Substitutions in a nanobody against ribosomal protein bL21

The site on the target, large ribosomal subunit protein bL21 from Bacillota, mixes hydrophobic side chains with polar groups across its strands and loops. A binder has to cover the nonpolar surface without burying polar atoms that then lack a partner. All structures and binding effects here are computed and would need testing by experiment.

Target sequence: MYAIIMTGGKQYRVSEGDTLRVEKLPAEVGEKVVLDKVLAVGEGADLKVGNPYVEGAKVTASVQAQDKAPKIIVFKYKPKKNYRRKQGHRQPYTQLQIEKIEIQ

Starting nanobody: EVQLVESGGGLVQPGGSLTLSCAASGFTSSPDDMAWYRQAPGKKRELVAYIFLGGILFYMKSVKGRFTISRDNAKNSVYLQMNSLRAEDTAVYYCAARVIETARMYWGQGTLVTVSS

Co-folded model of the target and the binder:
């Protein structure tokens, strides 16, 4: 059984036991989160398509990691001429482990 | 006004191939998902193949390996390549498109595929 979920404006195909990185969620590492924007659920040879979400479907995941934007150094006590600029930006993300896909 | 127009249906012998096309117009932006359904006489409409935004695919069991769905987002079009056709593939094939933001599913008028010797 798998689900197509939407979070952070992006779609993901997930199965129980998967690990994935999503747009940052407001949760602590170790916390369980419920992803209820389920666009479709595949089971066996069938696909149940939501309108737009499958009613009663939810995906439970645990937060494995929260990573921050890359080190952008903001020097609040020394201006001088931008002594240090920044480096490339890494988007914040939440790493999840998919624990359970439920319908109803 | 949103319209989905299917084409490419017709009569074909068992083992043959057809390509169905569906052109979508009237959308403010591309639909999120597109799909092909079919309905044989006296049967319920069934999902044949589904393509999600971003390219995630689904095929019903009886067509997997024989049919291929694809889309061209620039033309708002979806295609179904049907190979190794069987008599049981005879049906009216419908194009569908889903817009998630408005919770709307749009349907075409259907194109008949007949697989017969």
């Amino acid at each position: 059984m798998y689900a197509i979920i939407m979070t952070g404006g992006k779609q993901y195909r997930v199965s129980e036991g998967d690990t994935l990185r999503v747009e940052k969620l407001p949760a602590e590492v170790g916390e369980k989160v419920v992803l209820d924007k389920v666009l479709a659920v595949g089971e066996g040879a069938d696909l149940k398509v939501g309108n737009p979400y499958v009613e009663g479907a939810k995906v439970t995941a645990s937060v494995q990691a929260q990573d921050k934007a890359p080190k952008i150094i903001v020097f609040k006590y020394k201006p001088k001429k931008n002594y240090r600029r920044k480096q490339g930006h890494r988007q914040p993300y939440t790493q999840l482990q998919i624990e359970k896909i439920e319908i109803q | 006004e949103v319209q989905l127009v299917e084409s490419g249906g017709g009569l074909v012998q068992p083992g043959g191939s057809l390509t169905l096309s569906c052109a979508a117009s009237g959308f403010t932006s591309s639909p999120d998902d597109m799909a092909w359904y079919r309905q044989a006489p006296g049967k319920k409409r069934e999902l044949v193949a589904y393509i999600f935004l971003g390219g995630i695919l689904f095929y019903m069991k009886s067509v997997k390996g024989r049919f291929t769905i694809s889309r061209d987002n620039a033309k708002n079009s979806v295609y179904l390549q049907m190979n190794s056709l069987r008599a049981e593939d005879t049906a009216v094939y419908y194009c569908a498109a889903r817009v998630i933001e408005t919770a709307r599913m749009y349907w075409g008028q259907g194109t008949l595929v007949t697989v017969s010797s």

Numbering is sequential along each chain, with no antibody scheme. Residues belong to the nanobody unless marked as the target's. Each variant is built on and compared with the template, the best design so far.

L57Q with R98F is predicted to impair binding severely. R98 hydrogen-bonds to the backbone of target L39, G50 and P52, which phenylalanine cannot do, while L57 only grazes target R13. The variant has no reliable modelled placement, so blaming those bonds is an inference.

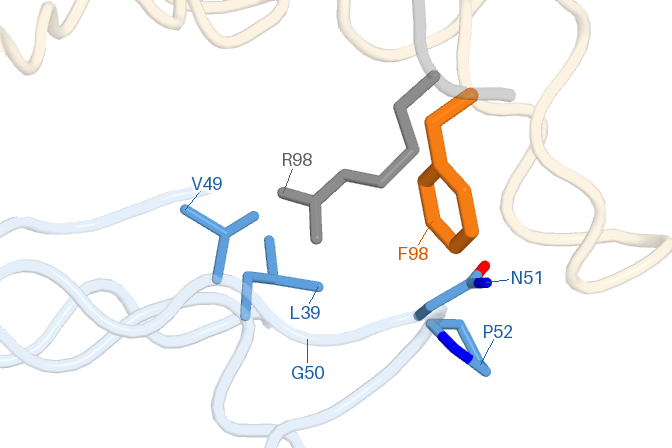
R98F is shown with the old side chain gray, the new one orange, and target L39, G50 and P52 blue. These views use one predicted model apiece and draw its polar contacts as dashes; the text follows the consensus of the predictions, so the two can differ.

R98Q with M105R is predicted to improve binding and becomes the template. Q98 gives up the arginine's backbone bonds and rests against target P52. Where M105 had no steady contact, R105 hydrogen-bonds to the target G50 backbone, and I56 also gains target Q11. The loop may be easier for arginine to reach from 105, though neither substitution is isolated.

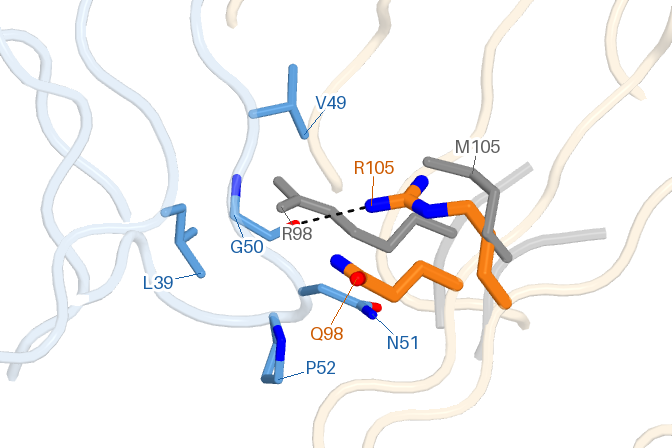
R98Q and M105R appear beside target L39, G50 and P52.

For L53S, Q98N and R105Y together, predicted binding is much weaker. The template uses the L53 backbone to bond to target Q11, Q98 to touch target P52, and R105 to hold target G50. No dependable complex emerges to show which change matters.

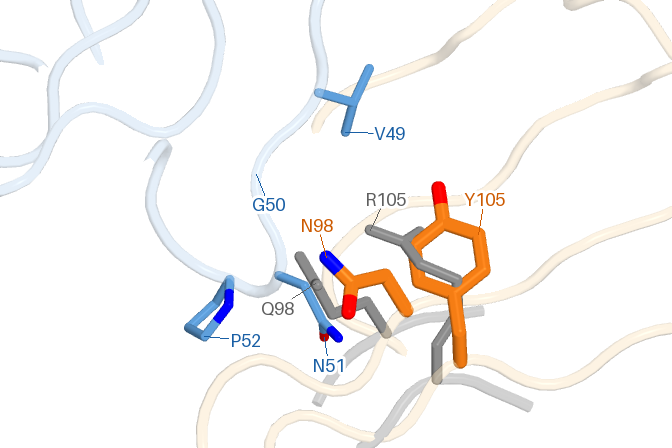
Q98N and R105Y are drawn with target V49 through P52.

F52Y with R105Y is predicted to destabilize the complex greatly, leaving its geometry uncertain. F52 lies on target I4, L39 and A40, a nonpolar patch that may accept a hydroxyl poorly. Losing the arginine that bonds to target G50 could matter just as much.

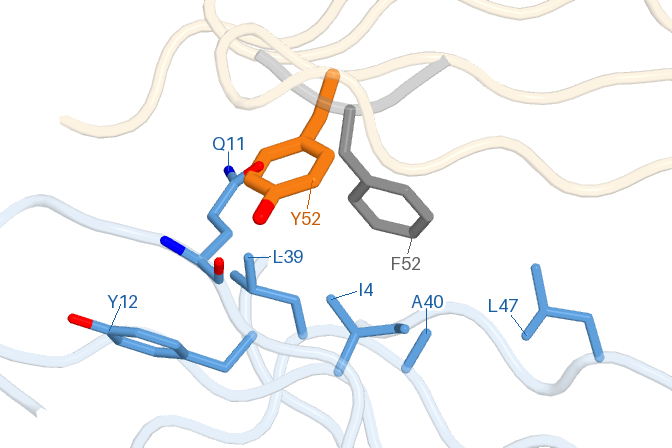
F52Y is overlaid on the template's pose near target I4, L39 and A40.

The predicted effect of D32N, D33M and F58D is positive, and all three carry forward. F58 lay against target D46 and L47; D58 keeps the latter contact, hydrogen-bonds to target Y2 and forms a salt bridge with target R13. M33 reaches target V49, whereas D33 only brushed target Q11, as N32 now does. Y50 adds contacts with target Y2 and A40. Both polar pairing and hydrophobic cover plausibly contribute.

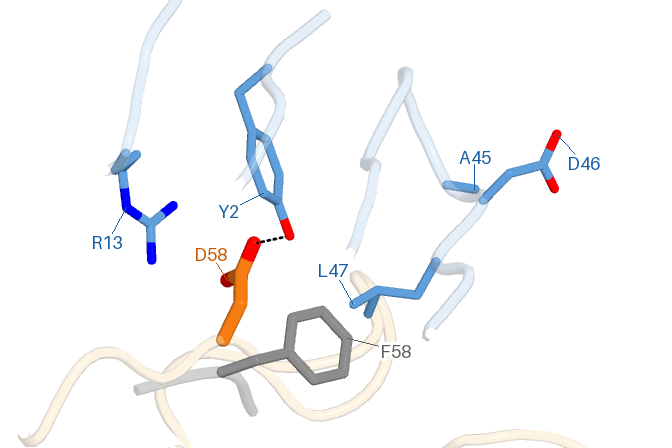
F58D is shown among target Y2, R13, D46 and L47.

G54V with I100L leaves predicted binding about the same, so the template stays. V54 meets target Q11 more fully than glycine does, but F52 loses that contact. L100 keeps target M6 and P52 while letting go of target Y53. These small changes may cancel.

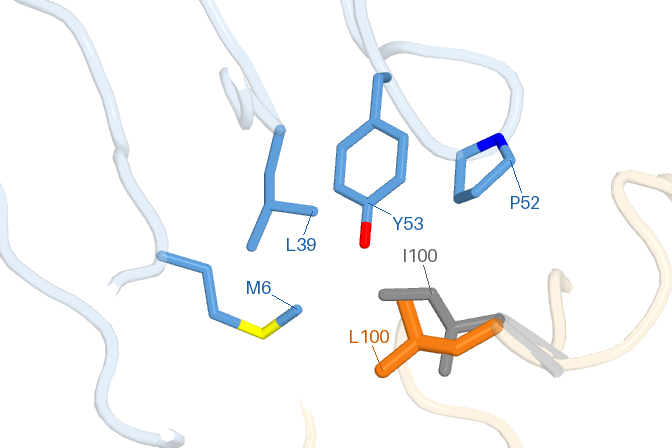
I100L appears with target M6, P52 and Y53.

Y50K with D58L has a strongly negative predicted effect. Both original residues hydrogen-bond to target Y2, and Y50 also covers target A40 and V49. The variant cannot be placed reliably, but putting a charge by nonpolar surface and removing the salt bridge to target R13 are likely costs.

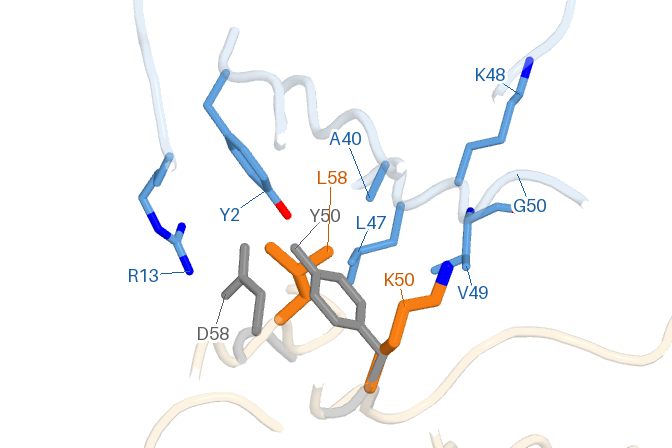
Y50K and D58L are overlaid on the template's pose near target Y2, R13 and V49.

With F52L and R105Y, predicted binding is far weaker, and no trustworthy arrangement is found. Leucine may be too small to replace a ring spanning target I4, Q11, L39 and A40, although the simultaneous loss of R105 confounds that reading.

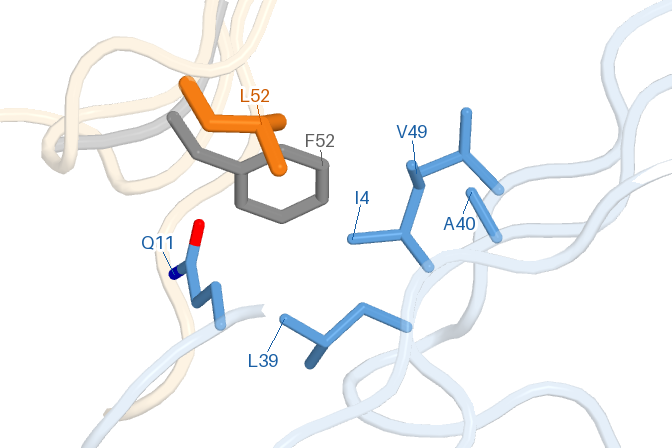
F52L is drawn against target I4, Q11, L39 and A40.

L57I with Q98L is predicted to impair binding greatly. Position 57 still just skims target R13. L98 keeps target P52 but loses glutamine's hydrogen bond and packing with target N51. Although I100 gains target L39, nanobody L47 and Y50 both leave target V49, and Y50 leaves target A40. A polar residue at 98 may help seat the wider interface.

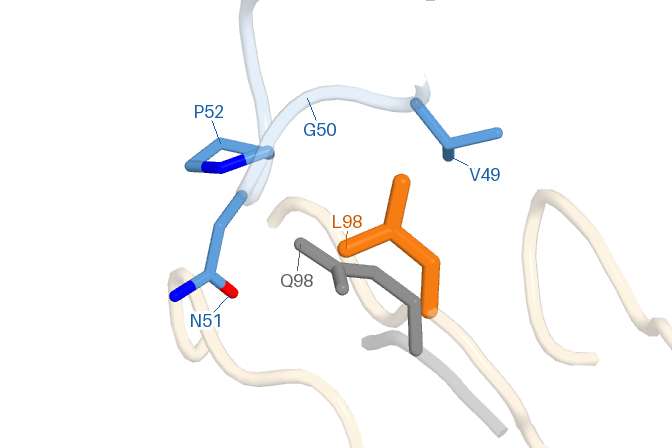
Q98L is shown beside target N51 and P52.

Q98R with R105F is predicted to destabilize the complex severely. It replaces both side chains that hydrogen-bond to target G50 and N51, and yields no convincing placement. The starting design accommodates R98, so the trouble may lie with F105 or the combination.

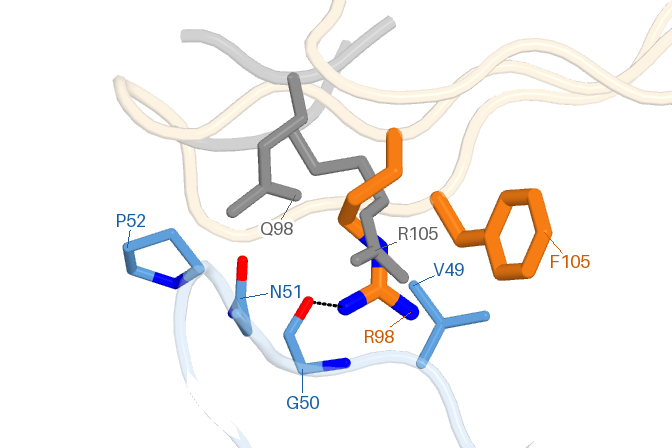
Q98R and R105F appear along target V49 through P52.

Combining L57I, I100R and R105K makes predicted binding much weaker, with the binding geometry unresolved. I100 sits on target M6, P52 and Y53, probably a poor setting for a charge. Lysine retains the charge at 105 but may not reproduce arginine's bond to target G50.

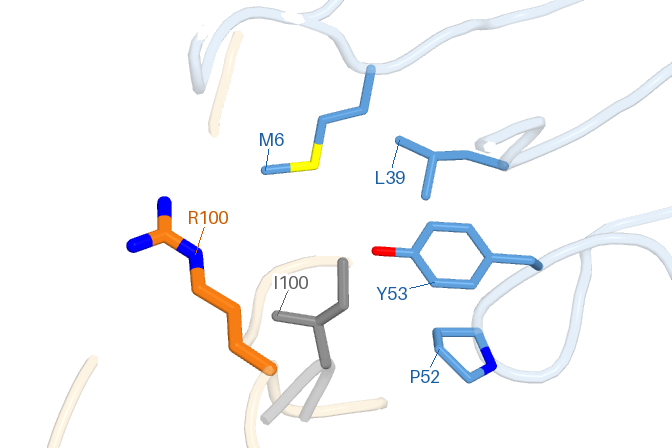
I100R is overlaid on the template's pose by target M6, P52 and Y53.

The predicted effect of L57K with Q98N is roughly neutral, and neither is kept. K57, like leucine, hardly meets target R13. The shorter amide at 98 bonds to the target G50 backbone instead of target N51, perhaps offsetting contacts that I100 and A103 lose with target Y53 and P52.

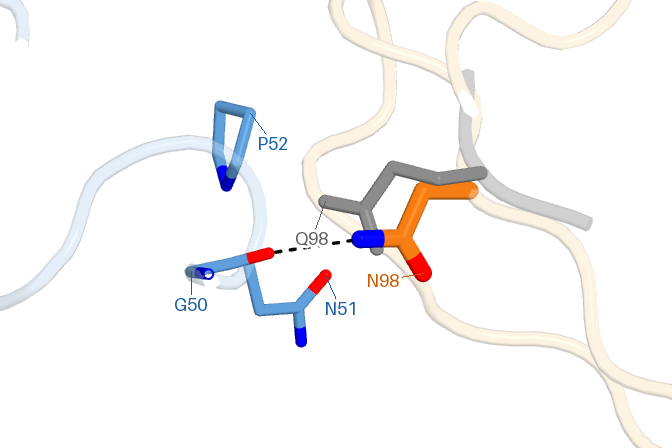
Q98N is drawn with target G50, N51 and P52.

Y50F with I100L is predicted to stabilize the complex and gives the next template. Without its hydroxyl, residue 50 trades target Y2 and A40 for target I4 and L47 while keeping target V49. L100 drops target Y53, and Q98 adds a bond to the target G50 backbone. Since I100L was neutral alongside G54V, hydrophobic packing by F50 is the likelier cause.

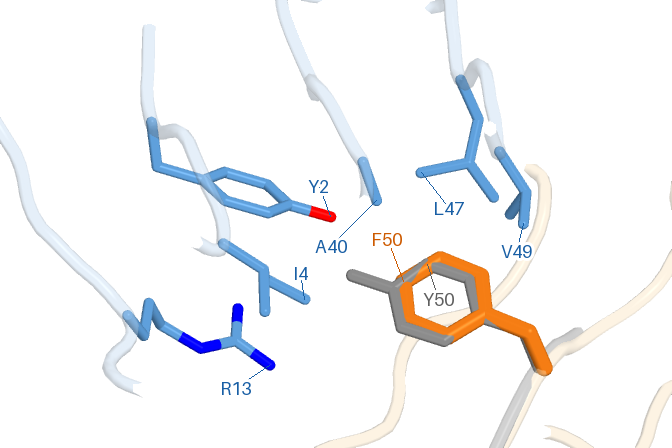
Y50F is shown among target Y2, I4, L47 and V49.

F52Y, L53V and L100R together have a large negative predicted effect. Y52 gains a bond to the target L39 backbone but loses target A40, and V53 loses a faint touch on target Q11. R100 scarcely reaches target M6, where leucine covered both it and target P52. New hydrogen bonds, including one from the A103 backbone to target N51, apparently cannot repay the lost packing.

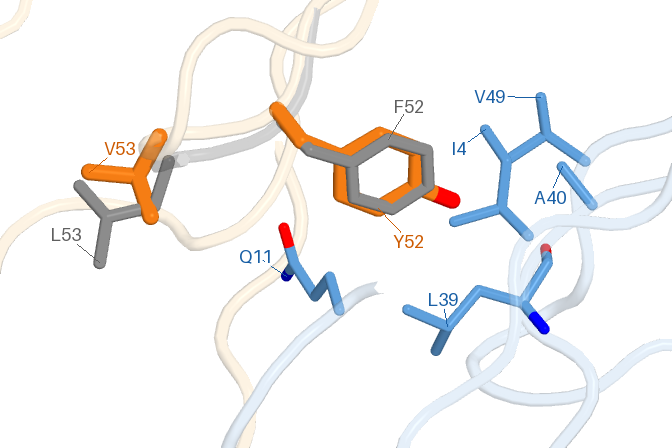
F52Y and L53V appear near target Q11, L39 and A40.

With L53S and V99T, predicted binding is stronger, and both join the template. S53 grazes target Q11 just as leucine did, and T99 makes a marginal new contact with target P52. Meanwhile L100 and A103 lose target P52, and Q98 its bond to target G50. The contacts do not explain this gain.

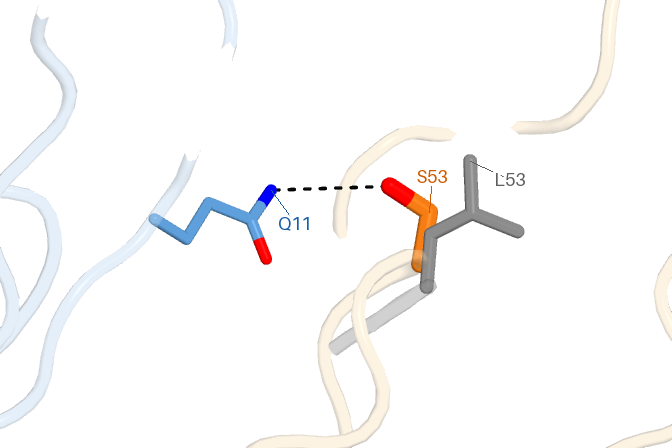
L53S is drawn beside target Q11.

N32D with R105Y is predicted to impair binding. D32 loses the asparagine's hydrogen bond to target Q11, and Y105 only brushes the loop where arginine bonded to target G50. L100 shifts from target M6 and Y53 to target L39 and P52. Either lost bond could account for the decline.

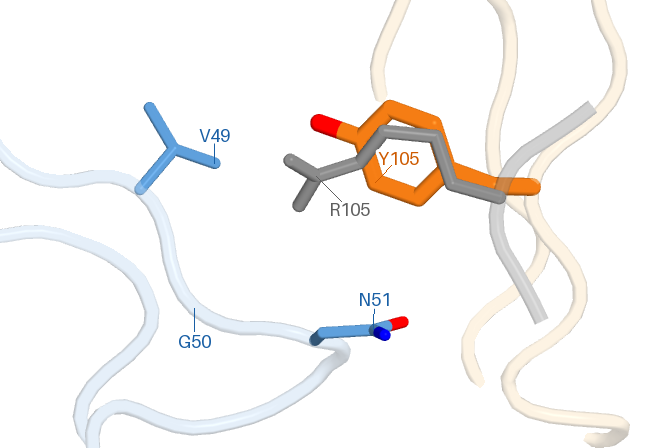
R105Y is shown by target V49, G50 and N51.

For Q98H with R105Y, predicted binding is far weaker. H98 preserves glutamine's contacts with target N51 and P52, but Y105 lacks the bond to target G50. N32 also loses target Q11, and F50 target V49, suggesting that changes at the loop unsettle the rest of the interface.

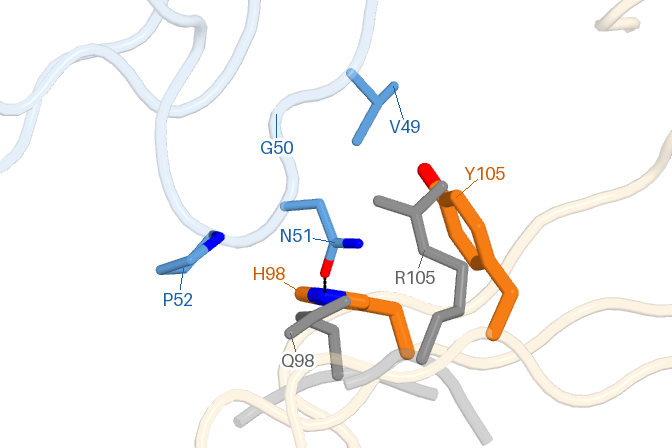
Q98H and R105Y appear with target V49 through P52.

The best design carries D32N, D33M, Y50F, L53S, F58D, R98Q, V99T, I100L and M105R. Its predicted binding is far stronger than the starting nanobody's, and its interface is modelled with confidence.

Final sequence: EVQLVESGGGLVQPGGSLTLSCAASGFTSSPNMMAWYRQAPGKKRELVAFIFSGGILDYMKSVKGRFTISRDNAKNSVYLQMNSLRAEDTAVYYCAAQTLETARRYWGQGTLVTVSS

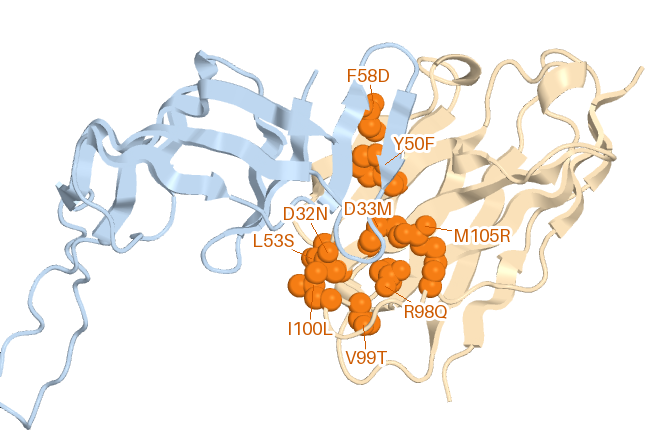
The final complex shows the target in pale blue and the nanobody in pale orange, with substituted side chains as orange spheres.

The predictions favor a hydrophobic centre, with F50 and F52 over target I4, L39, A40, L47 and V49, flanked by nanobody M33, L47 and I56, and with leucine or isoleucine at 100 against target M6. Around it they favor polar partners: N32 for target Q11, D58 for target Y2, and an amide at 98 and arginine at 105 for the target loop at G50 and N51.

They disfavor positive charge at 50 or 100, replacing F52, nonpolar residues at 98 and aromatic residues at 105. Because every variant combines substitutions, these preferences are inferred from patterns across the designs.